# Substitutions in an antibody Fv modelled against a Fusobacterium DUF5348 protein

## The starting design

The starting design is an antibody Fv set against a DUF5348 domain-containing protein from *Fusobacterium*, possibly a single domain of it. All structures and reported effects on binding come from computation rather than experiment.

Target: MKKEGVIFFNENLKRYDIGFTTEDNEENYGGLHAGEIFKWWNSESWKWESVRIEYNSDNDTWYLIGENNVKYPVWENMLVRI

Starting design: VH: QVQLQESGPGLVKPSETLSLTCTVSGGSKRFNINFWGWIRQPPGKGLEWIGSIIVSSIINYNPSLKSRVTISVDTSKNQFSLKMNSMTAADTAVYYCARDDPRMRLILFSFFNQAFAYWGQGTLVTVSS VL: QSALTQPPSVSGAPGQRVAISCTGSSANIGAGNYVHWYQQLPRTAPKLLIYGNSKRPSGVPDRFSGSQSGTSASLVITGLQPEDEADYFCQSLDYSLRGTVFGTGTKVTVL

Here is the predicted structure of the unmutated complex.
């Protein structure tokens, strides 16, 4: 089964992570790595869309690559499904 | 143990703006990813969805009300707010806030098709001069 | 406006079975969206009765059951009790609203 959660920046891991959505489950995904693929909720299209997270070491930024190589920023509280 | 309470004026003049606040108490906080809704019920009539918000950033409004409704969340105060402009007598109703229960989350559309597990007691808003 | 149609009223004697239909469209129940049910006693807030088509929250008696098929859903009350006299509402996600739709409501009368 797929798990749903929200993106947050994990200061201990110094990378983005997923906080899963149940009050009884304090588990995090454990940090996202460049190249990982998951779905995010695109509220403009009103769909779950596939993205790959990547890291640009030249300017120390994380970003998402979606369909047709469209790039998105990463932000806190993005709804995701992995 | 989770409790919701609506607060705001019970009487609003025609053409003025209604402002309601829903305060949540109880329960534990881990990520504030709840599905919140405002629902109203005219006396003796059915339930009408006004709008919903997830994680203070994804907002959907009933299209028939969208032009005059604003919903917001203040996560630091555990408050969920409604503003509705241009009130008329047809807007007289009991107004409810409601929220999901993360332990009842369902697969597929889980954030948008959740049940409202918790409801406030409701507050009657009368629009009259 | 509500997009889910319910009968305005149904009635039964104590101990009998009543069923409440909730008829939607391809934009809501027919899209495979879950149906939830609420019981509203007089002068009280709605209370969640059934969620996810057929699941009962803790404290809801098993004489309440829900089902979904096609563009419709049904709430069944068996062993009808006097305290079941209330209004009942269905609810689902509607793609055309990008949000929630409630049913028109059904008053259950215990004879």
């Amino acid at each position: 089964m797929k798990k749903e959660g929200v993106i947050f920046f994990n200061e201990n891991l110094k990378r983005y992570d997923i906080g899963f959505t149940t009050e009884d489950n304090e588990e995090n995904y454990g940090g996202l790595h460049a190249g990982e693929i998951f779905k995010w909720w695109n509220s403009e299209s009103w769909k779950w869309e596939s993205v790959r997270i990547e890291y640009n070491s030249d300017n120390d930024t994380w970003y998402l690559i979606g369909e047709n190589n469209v790039k998105y920023p990463v932000w806190e509280n993005m709804l995701v499904r992995i | 143990q989770v409790q919701l309470q609506e607060s705001g004026p019970g009487l609003v003049k025609p053409s003025e703006t209604l402002s309601l606040t829903c305060t949540v108490s109880g329960g534990s906080k881990r990520f504030n990813i709840n599905f919140w809704g405002w629902i109203r019920q005219p006396p003796g009539k059915g339930l009408e969805w006004i709008g919903s918000i997830i994680v203070s950033s994804i907002i959907n409004y009933n299209p028939s009300l969208k032009s005059r409704v604003t919903i917001s969340v203040d996560t630091s105060k555990n408050q969920f707010s409604l503003k509705m402009n241009s009130m008329t007598a047809a807007d007289t109703a009991v107004y409810y806030c409601a929220r999901d229960d993360p332990r009842m989350r369902l697969i597929l559309f889980s954030f948008f098709n959740q049940a409202f597990a918790y409801w406030g007691q409701g507050t009657l808003v009368t629009v009259s001069s | 406006q509500s997009a889910l149609t319910q009968p305005p009223s149904v009635s039964g004697a104590p101990g009998q079975r009543v069923a409440i239909s909730c008829t939607g469209s391809s934009a809501n129940i027919g899209a495979g969206n879950y149906v939830h049910w609420y019981q509203q006693l007089p002068r009280t807030a709605p209370k969640l009765l059934i969620y996810g088509n057929s699941k009962r929250p803790s404290g809801v008696p098993d004489r309440f059951s829900g089902s979904q098929s096609g563009t419709s859903a049904s709430l069944v009350i068996t062993g009808l009790q006097p305290e079941d006299e209330a209004d009942y509402f269905c609810q689902s996600l509607d793609y055309s609203l990008r949000g929630t739709v409630f049913g028109t409501g059904t008053k259950v009368t215990v004879l």

Numbering is sequential along each chain. Binder residues are marked VH or VL; unmarked residues belong to the target.

VH supplies most of the interface. Its CDR-H1 and CDR-H2 lie against strand residues including Val6, Thr21, Glu26 and Leu79. In CDR-H3, VH Arg99 and VH Arg103 form salt bridges with Glu23 and Asp24, while VH Phe112 rests on Trp41, Trp46 and Leu79. VL meets Trp46 through CDR-L3. Each variant is built from and compared with the current lead, initially this design.

## VH p.Pro102Ala and p.Phe112Pro

The calculation strongly favors VH p.Pro102Ala with p.Phe112Pro, and this variant becomes the current lead. VH position 102 gives up marginal contact with Thr21, Thr22 and Glu23. VH Pro112 keeps Trp41 and Trp46 but releases Leu79, while VH Phe109 gains Lys2 and Arg81. Moving a proline may reshape CDR-H3, although neither substitution can be credited alone.

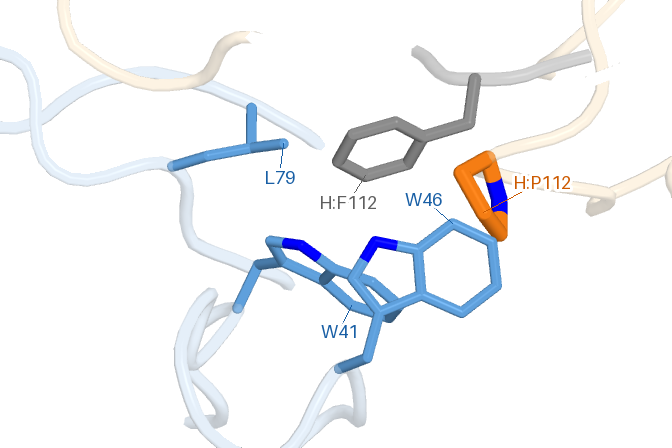
VH p.Phe112Pro beside Trp41, Trp46 and Leu79, with the old side chain gray, the new one orange and target residues blue. Each close-up shows one of several predicted models, with close polar atoms joined by dashes; the text counts only contacts that most of the models share.

## VH p.Gly27His

VH p.Gly27His leaves the calculated outcome essentially unchanged, and the current lead stays. Neither residue makes lasting target contact from this CDR-H1 position, which probably explains the tolerance.

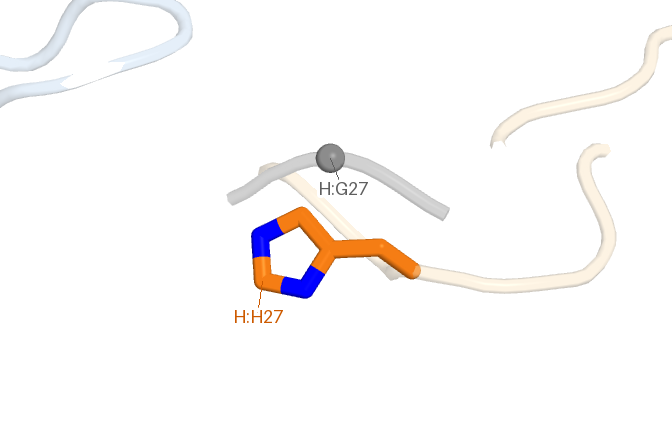
VH p.Gly27His, with the old binder overlaid on the new pose and no target residue near enough to draw.

## VH p.Ser28Gly and p.Phe111His

Together, VH p.Ser28Gly and p.Phe111His are strongly disfavored. VH Phe111 lay against Trp41, Trp48 and Leu79; histidine keeps Trp41 and turns to Trp46, hydrogen bonding to its backbone. VH Gly28 only grazes Asn25. The pose moves, and VH Arg30 loses its salt bridge with Glu26. A polar ring may suit the hydrophobic patch poorly, though glycine could also loosen CDR-H1.

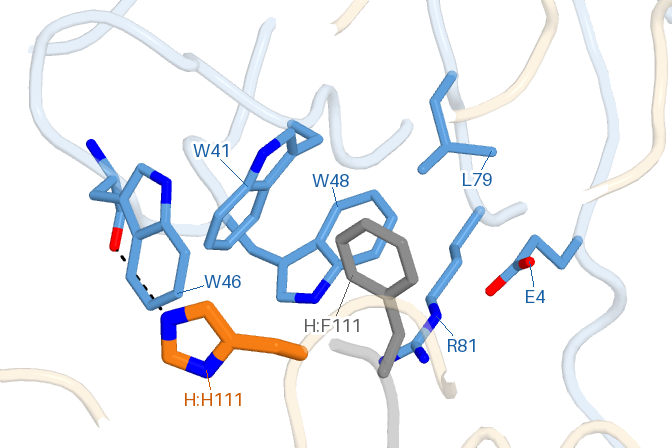
VH p.Phe111His among Trp41, Trp46, Trp48 and Leu79.

## VL p.Tyr95His and p.Arg98Leu

The calculation disfavors VL p.Tyr95His with p.Arg98Leu. Both CDR-L3 positions still touch Trp46, but leucine cannot reproduce the arginine's hydrogen bond to the Glu44 backbone. That loss, or the smaller ring at VL position 95, may outweigh a new salt bridge between VH Arg103 and Glu23.

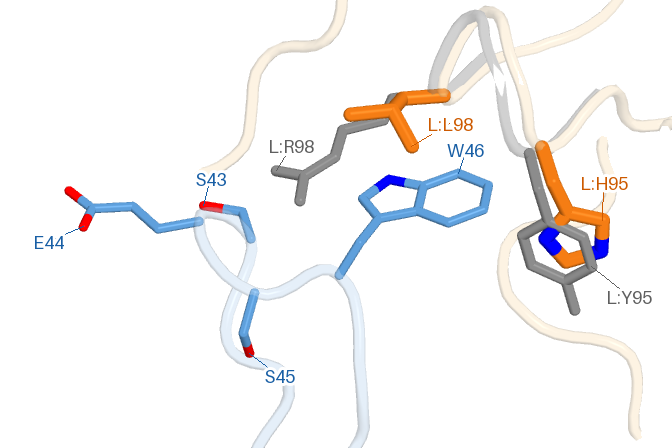
VL p.Tyr95His and p.Arg98Leu near Glu44 and Trp46.

## VH p.Arg30Tyr

VH p.Arg30Tyr is disfavored. The arginine formed a salt bridge with Glu26, whereas tyrosine lies against Thr22 and Glu23 and hydrogen bonds to their backbone. VH Arg103 also stops packing against Glu23. Positive charge seems to suit this acidic region better than a neutral ring.

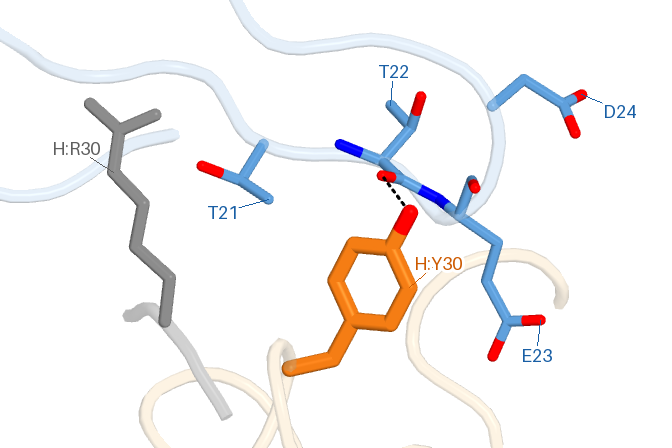
VH p.Arg30Tyr near Thr22 and Glu23, with the old binder overlaid on the new pose.

## VH p.Pro112Leu

With VH p.Pro112Leu, the calculation favors the current lead over the variant. Leucine retains Trp41 and exchanges Trp46 for Trp48 and Leu79, but VH Arg103 loses its salt bridge with Asp24 and VH Phe109 leaves Arg81. These losses along CDR-H3 suggest that proline's restricted backbone helps position the loop.

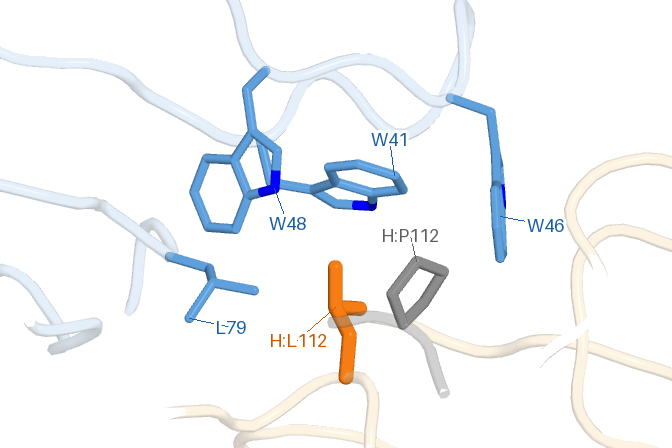
VH p.Pro112Leu beside Trp41, Trp46, Trp48 and Leu79.

## VH p.Phe109Gln

VH p.Phe109Gln is favored and is carried forward into the current lead. The ring's packing against Lys2 and Arg81 gives way to a hydrogen bond with the Lys2 backbone. Elsewhere, VH Ser28 bonds to Glu26 and VH Phe111 regains contact with Glu4. An amide plausibly fits these charged surroundings better.

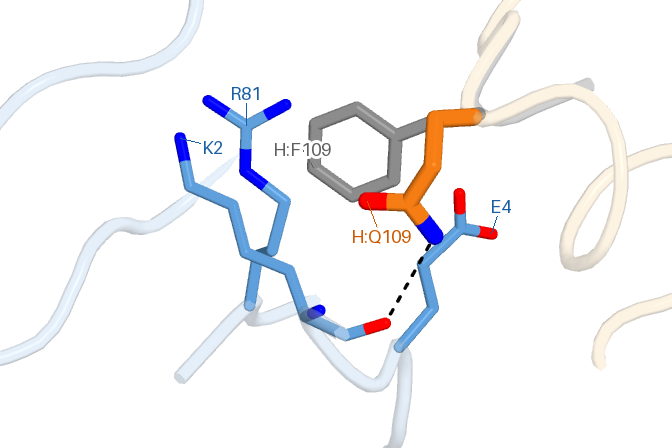
VH p.Phe109Gln near Lys2, Glu4 and Arg81.

## VH p.Phe31His and p.Phe111Tyr, VL p.Arg98Leu and p.Gly99Arg

Combining VH p.Phe31His and p.Phe111Tyr with VL p.Arg98Leu and p.Gly99Arg is strongly disfavored, and no reliable pose emerges. Previously, VH Phe31 covered Val6, Phe8, Gly19 and Thr21, VH Phe111 met the tryptophan patch, and both VL residues bordered Trp46. With several regions altered, the cause cannot be assigned.

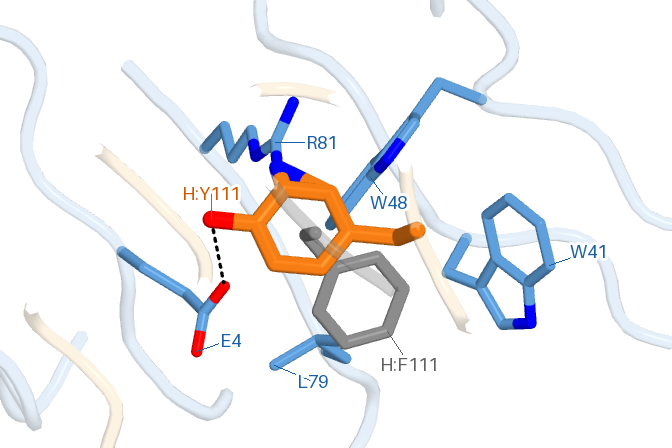
VH p.Phe111Tyr with Glu4, Trp41, Trp48 and Leu79.

## VH p.Arg30Glu and p.Phe31Leu

The calculation strongly disfavors VH p.Arg30Glu with p.Phe31Leu. VH Arg30 touched Glu26 and hydrogen bonded to Thr21 and Asn28; glutamate merely brushes Thr21. Leucine keeps none of the phenylalanine's contacts around Val6 and Phe8. Charge repulsion and lost packing may both contribute.

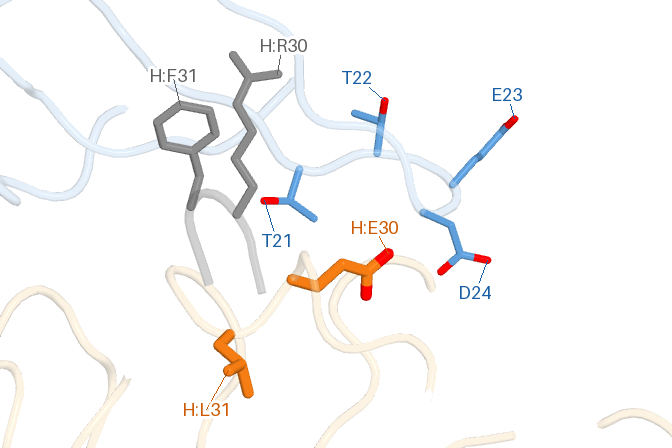
VH p.Arg30Glu and p.Phe31Leu near Thr21 and Glu23, with the old binder overlaid on the new pose.

## VH p.Phe31Trp and VL p.Arg98Tyr

Pairing VH p.Phe31Trp with VL p.Arg98Tyr is strongly disfavored and leaves the pose uncertain. Tryptophan may be too bulky for the site near Val6 and Phe8, and tyrosine removes the guanidinium group from the position that bonded to Glu44. Neither explanation can be checked without a dependable structure.

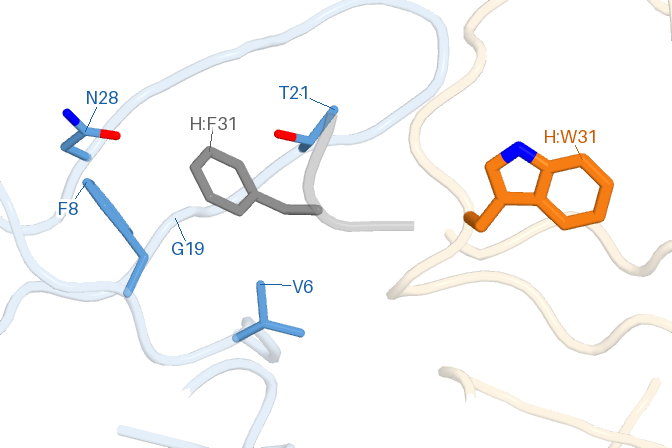
VH p.Phe31Trp near Val6, Phe8, Gly19 and Thr21, with the variant overlaid on the earlier pose.

## VH p.Asp101Asn and p.Ser110Pro

VH p.Asp101Asn with p.Ser110Pro is strongly disfavored. In CDR-H3, the neutral asparagine settles against Glu23, which aspartate scarcely reached, and proline grazes Trp48 where serine had no steady partner. These local changes do not explain the result. More distantly, VH Phe31 loses Val6 and Phe8, which may matter.

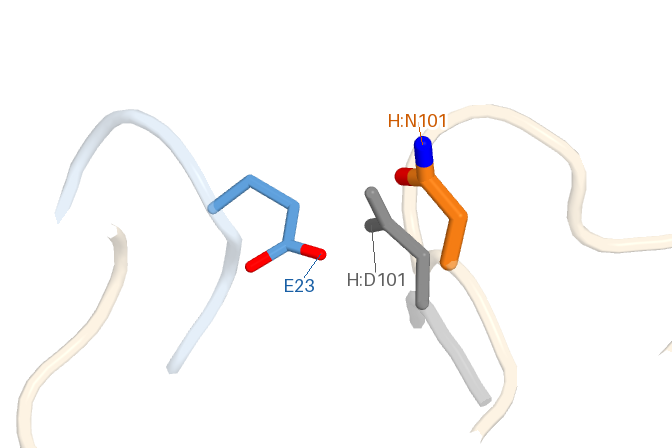
VH p.Asp101Asn beside Glu23.

## VH p.Val55Ala

The calculation is about neutral toward VH p.Val55Ala, which is not retained. Shortening this CDR-H2 side chain removes its Leu79 contact and leaves only a slight approach to Asn77. VH Ile54 takes up packing against Leu79, perhaps compensating.

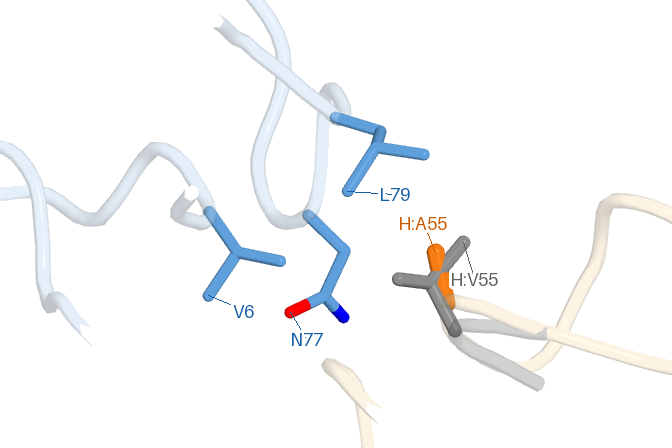
VH p.Val55Ala near Val6, Asn77 and Leu79.

## VH p.Arg105Gly and VL p.Tyr95Ser

VH p.Arg105Gly with VL p.Tyr95Ser is strongly disfavored, yielding no trustworthy pose. Glycine removes the charge that paired with Glu4, and serine removes a ring that rested on Trp46. Either loss could be responsible.

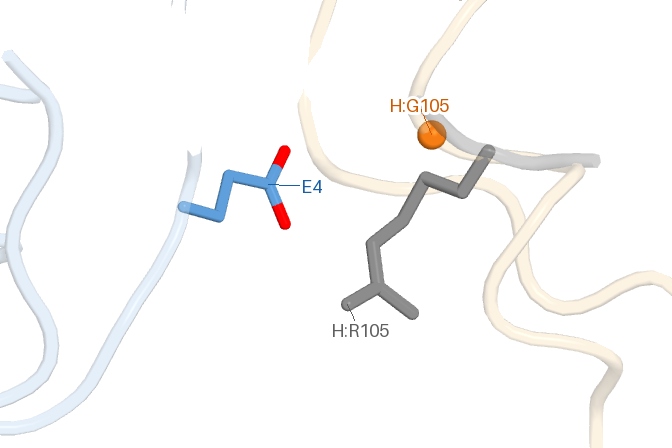
VH p.Arg105Gly near Glu4, with the variant overlaid on the earlier pose.

## VH p.Ser28Arg, p.Phe31Ser and p.Arg99Glu, VL p.Arg98Tyr

The calculation disfavors VH p.Ser28Arg, p.Phe31Ser and p.Arg99Glu combined with VL p.Arg98Tyr. The VH positions lose, respectively, the Glu26 hydrogen bond, the packing around Val6 and the Glu23 salt bridge. VL Tyr98 keeps Trp46 but not Glu44. New contacts from VH Arg30 and VH Asn32 apparently fail to compensate.

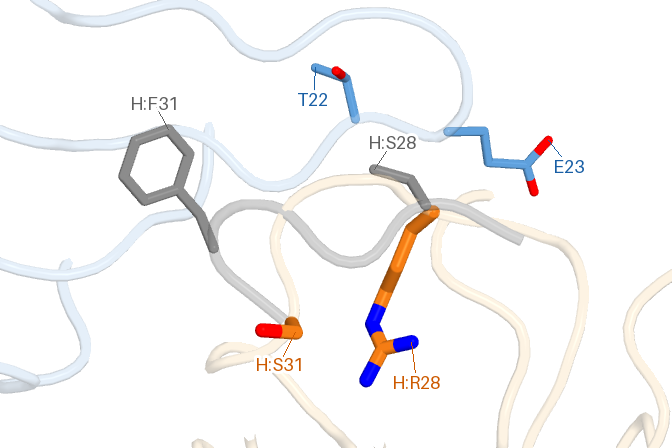
VH p.Ser28Arg and p.Phe31Ser near Thr22 and Glu23, with the old binder overlaid on the new pose.

## VH p.Phe31Met, p.Ile33Tyr, p.Ile54Tyr and p.Asn60Leu

As a set, VH p.Phe31Met, p.Ile33Tyr, p.Ile54Tyr and p.Asn60Leu are strongly disfavored. Methionine abandons the phenylalanine's site, while VH position 33 moves from Glu4 and Gly5 to Val6 and Thr21. VH Tyr54 gains Leu79 as VH Val55 loses it, and VH Leu60 packs against Trp46 in place of a hydrogen bond. The new bulk seems mostly to displace existing contacts.

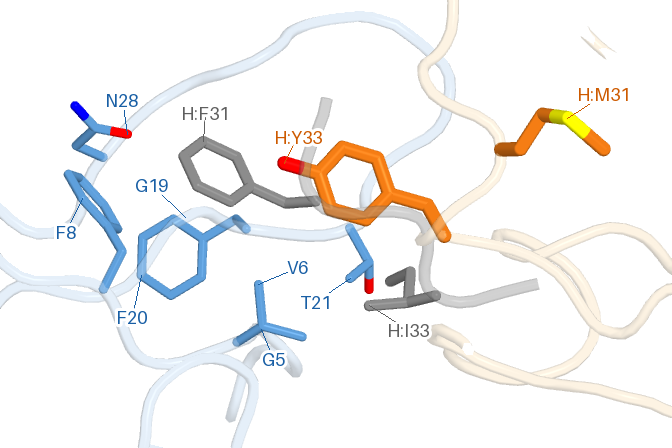
VH p.Phe31Met and p.Ile33Tyr near Val6, Phe8, Gly19 and Thr21.

## VH p.Ile33Leu, p.Asn34Tyr, p.Ser56Leu and p.Ser110Pro

The calculation favors VH p.Ile33Leu, p.Asn34Tyr, p.Ser56Leu and p.Ser110Pro together, making this the current lead. The pose shifts, and VH Leu33 leaves Glu4 and Gly5 for Val6, Gly19, Thr21 and Glu26, taking over much of the site that VH Phe31 vacates. VH Tyr34 lies on Thr21 and hydrogen bonds to Glu26, where asparagine only skimmed Glu23.

VH Leu56 barely reaches Asn77, and the VH Pro110 backbone bonds to Trp48. That proline also appeared in a disfavored variant, so its value is unresolved, and no single substitution earns the credit.

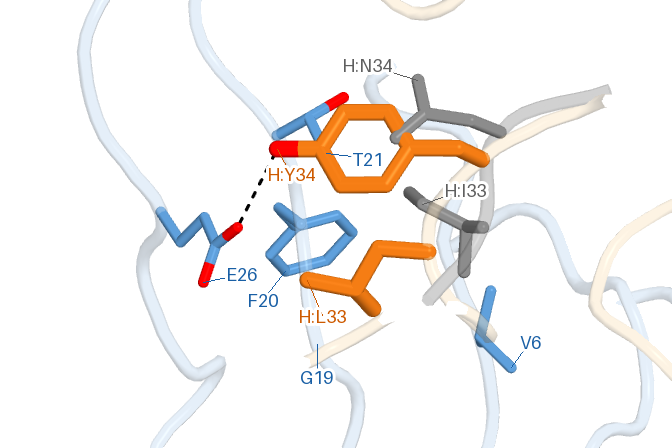
VH p.Ile33Leu and p.Asn34Tyr against Val6, Gly19, Thr21 and Glu26, with the old binder overlaid on the new pose.

## VH p.Leu33Asp

VH p.Leu33Asp is strongly disfavored. Aspartate hydrogen bonds to Thr21 but gives up Val6 and Gly19 and places negative charge beside Glu26, which loses its bond to VH Tyr34. Repulsion and lost hydrophobic packing probably act together.

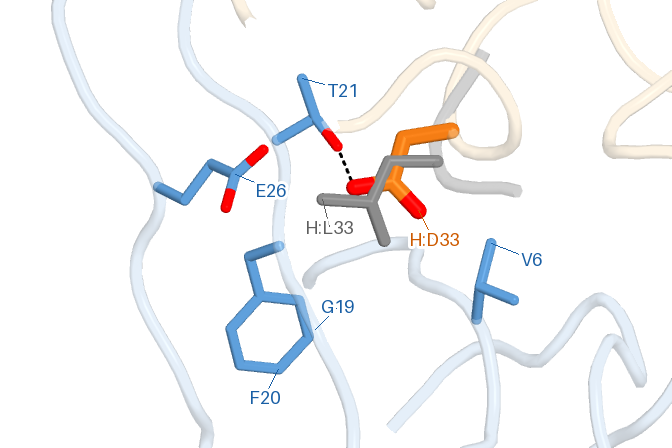
VH p.Leu33Asp near Val6, Gly19, Thr21 and Glu26.

## What the predictions favor against this target

The best design overall carries VH p.Ile33Leu, p.Asn34Tyr, p.Ser56Leu, p.Pro102Ala, p.Phe109Gln, p.Ser110Pro and p.Phe112Pro, with VL unchanged. The calculation strongly favors it over the start and models its interface confidently.

Final design: VH: QVQLQESGPGLVKPSETLSLTCTVSGGSKRFNLYFWGWIRQPPGKGLEWIGSIIVLSIINYNPSLKSRVTISVDTSKNQFSLKMNSMTAADTAVYYCARDDARMRLILQPFPNQAFAYWGQGTLVTVSS VL: QSALTQPPSVSGAPGQRVAISCTGSSANIGAGNYVHWYQQLPRTAPKLLIYGNSKRPSGVPDRFSGSQSGTSASLVITGLQPEDEADYFCQSLDYSLRGTVFGTGTKVTVL

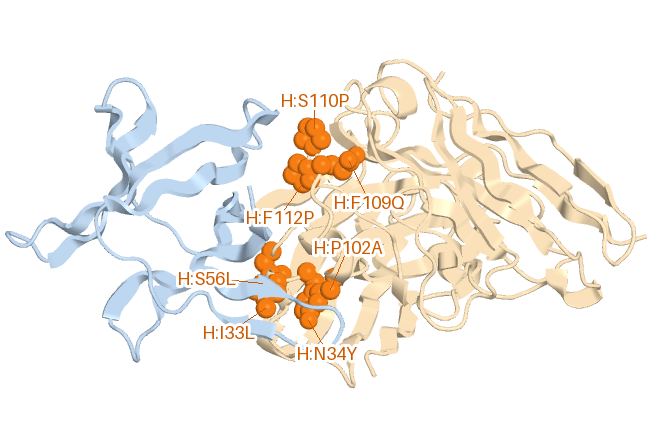
The final complex, with the target pale blue, the binder pale orange and side chains differing from the start as orange spheres.

The predictions favor hydrophobic cover over Val6, Gly19 and Thr21, supplied by VH Leu33 and earlier by VH Phe31. Around Trp41, Trp46, Trp48 and Leu79, they favor the rings of VH Phe111, VH Pro112 and VL Tyr95, although only VH position 112 was changed alone.

The acidic residues appear to want positive charges or hydrogen bond donors: VH Arg30 and VH Tyr34 at Glu26, VH Arg103 at Glu23 and VH Arg105 at Glu4. VL Arg98 serves similarly at the Glu44 backbone. Near Lys2 and Arg81, glutamine is favored over phenylalanine at VH position 109, while VH positions 27 and 55 tolerate the substitutions tried.

The predictions argue against acidic side chains near Glu26, against removing arginines that contact the target, and against vacating the Val6 surface without a well-fitting hydrophobic replacement.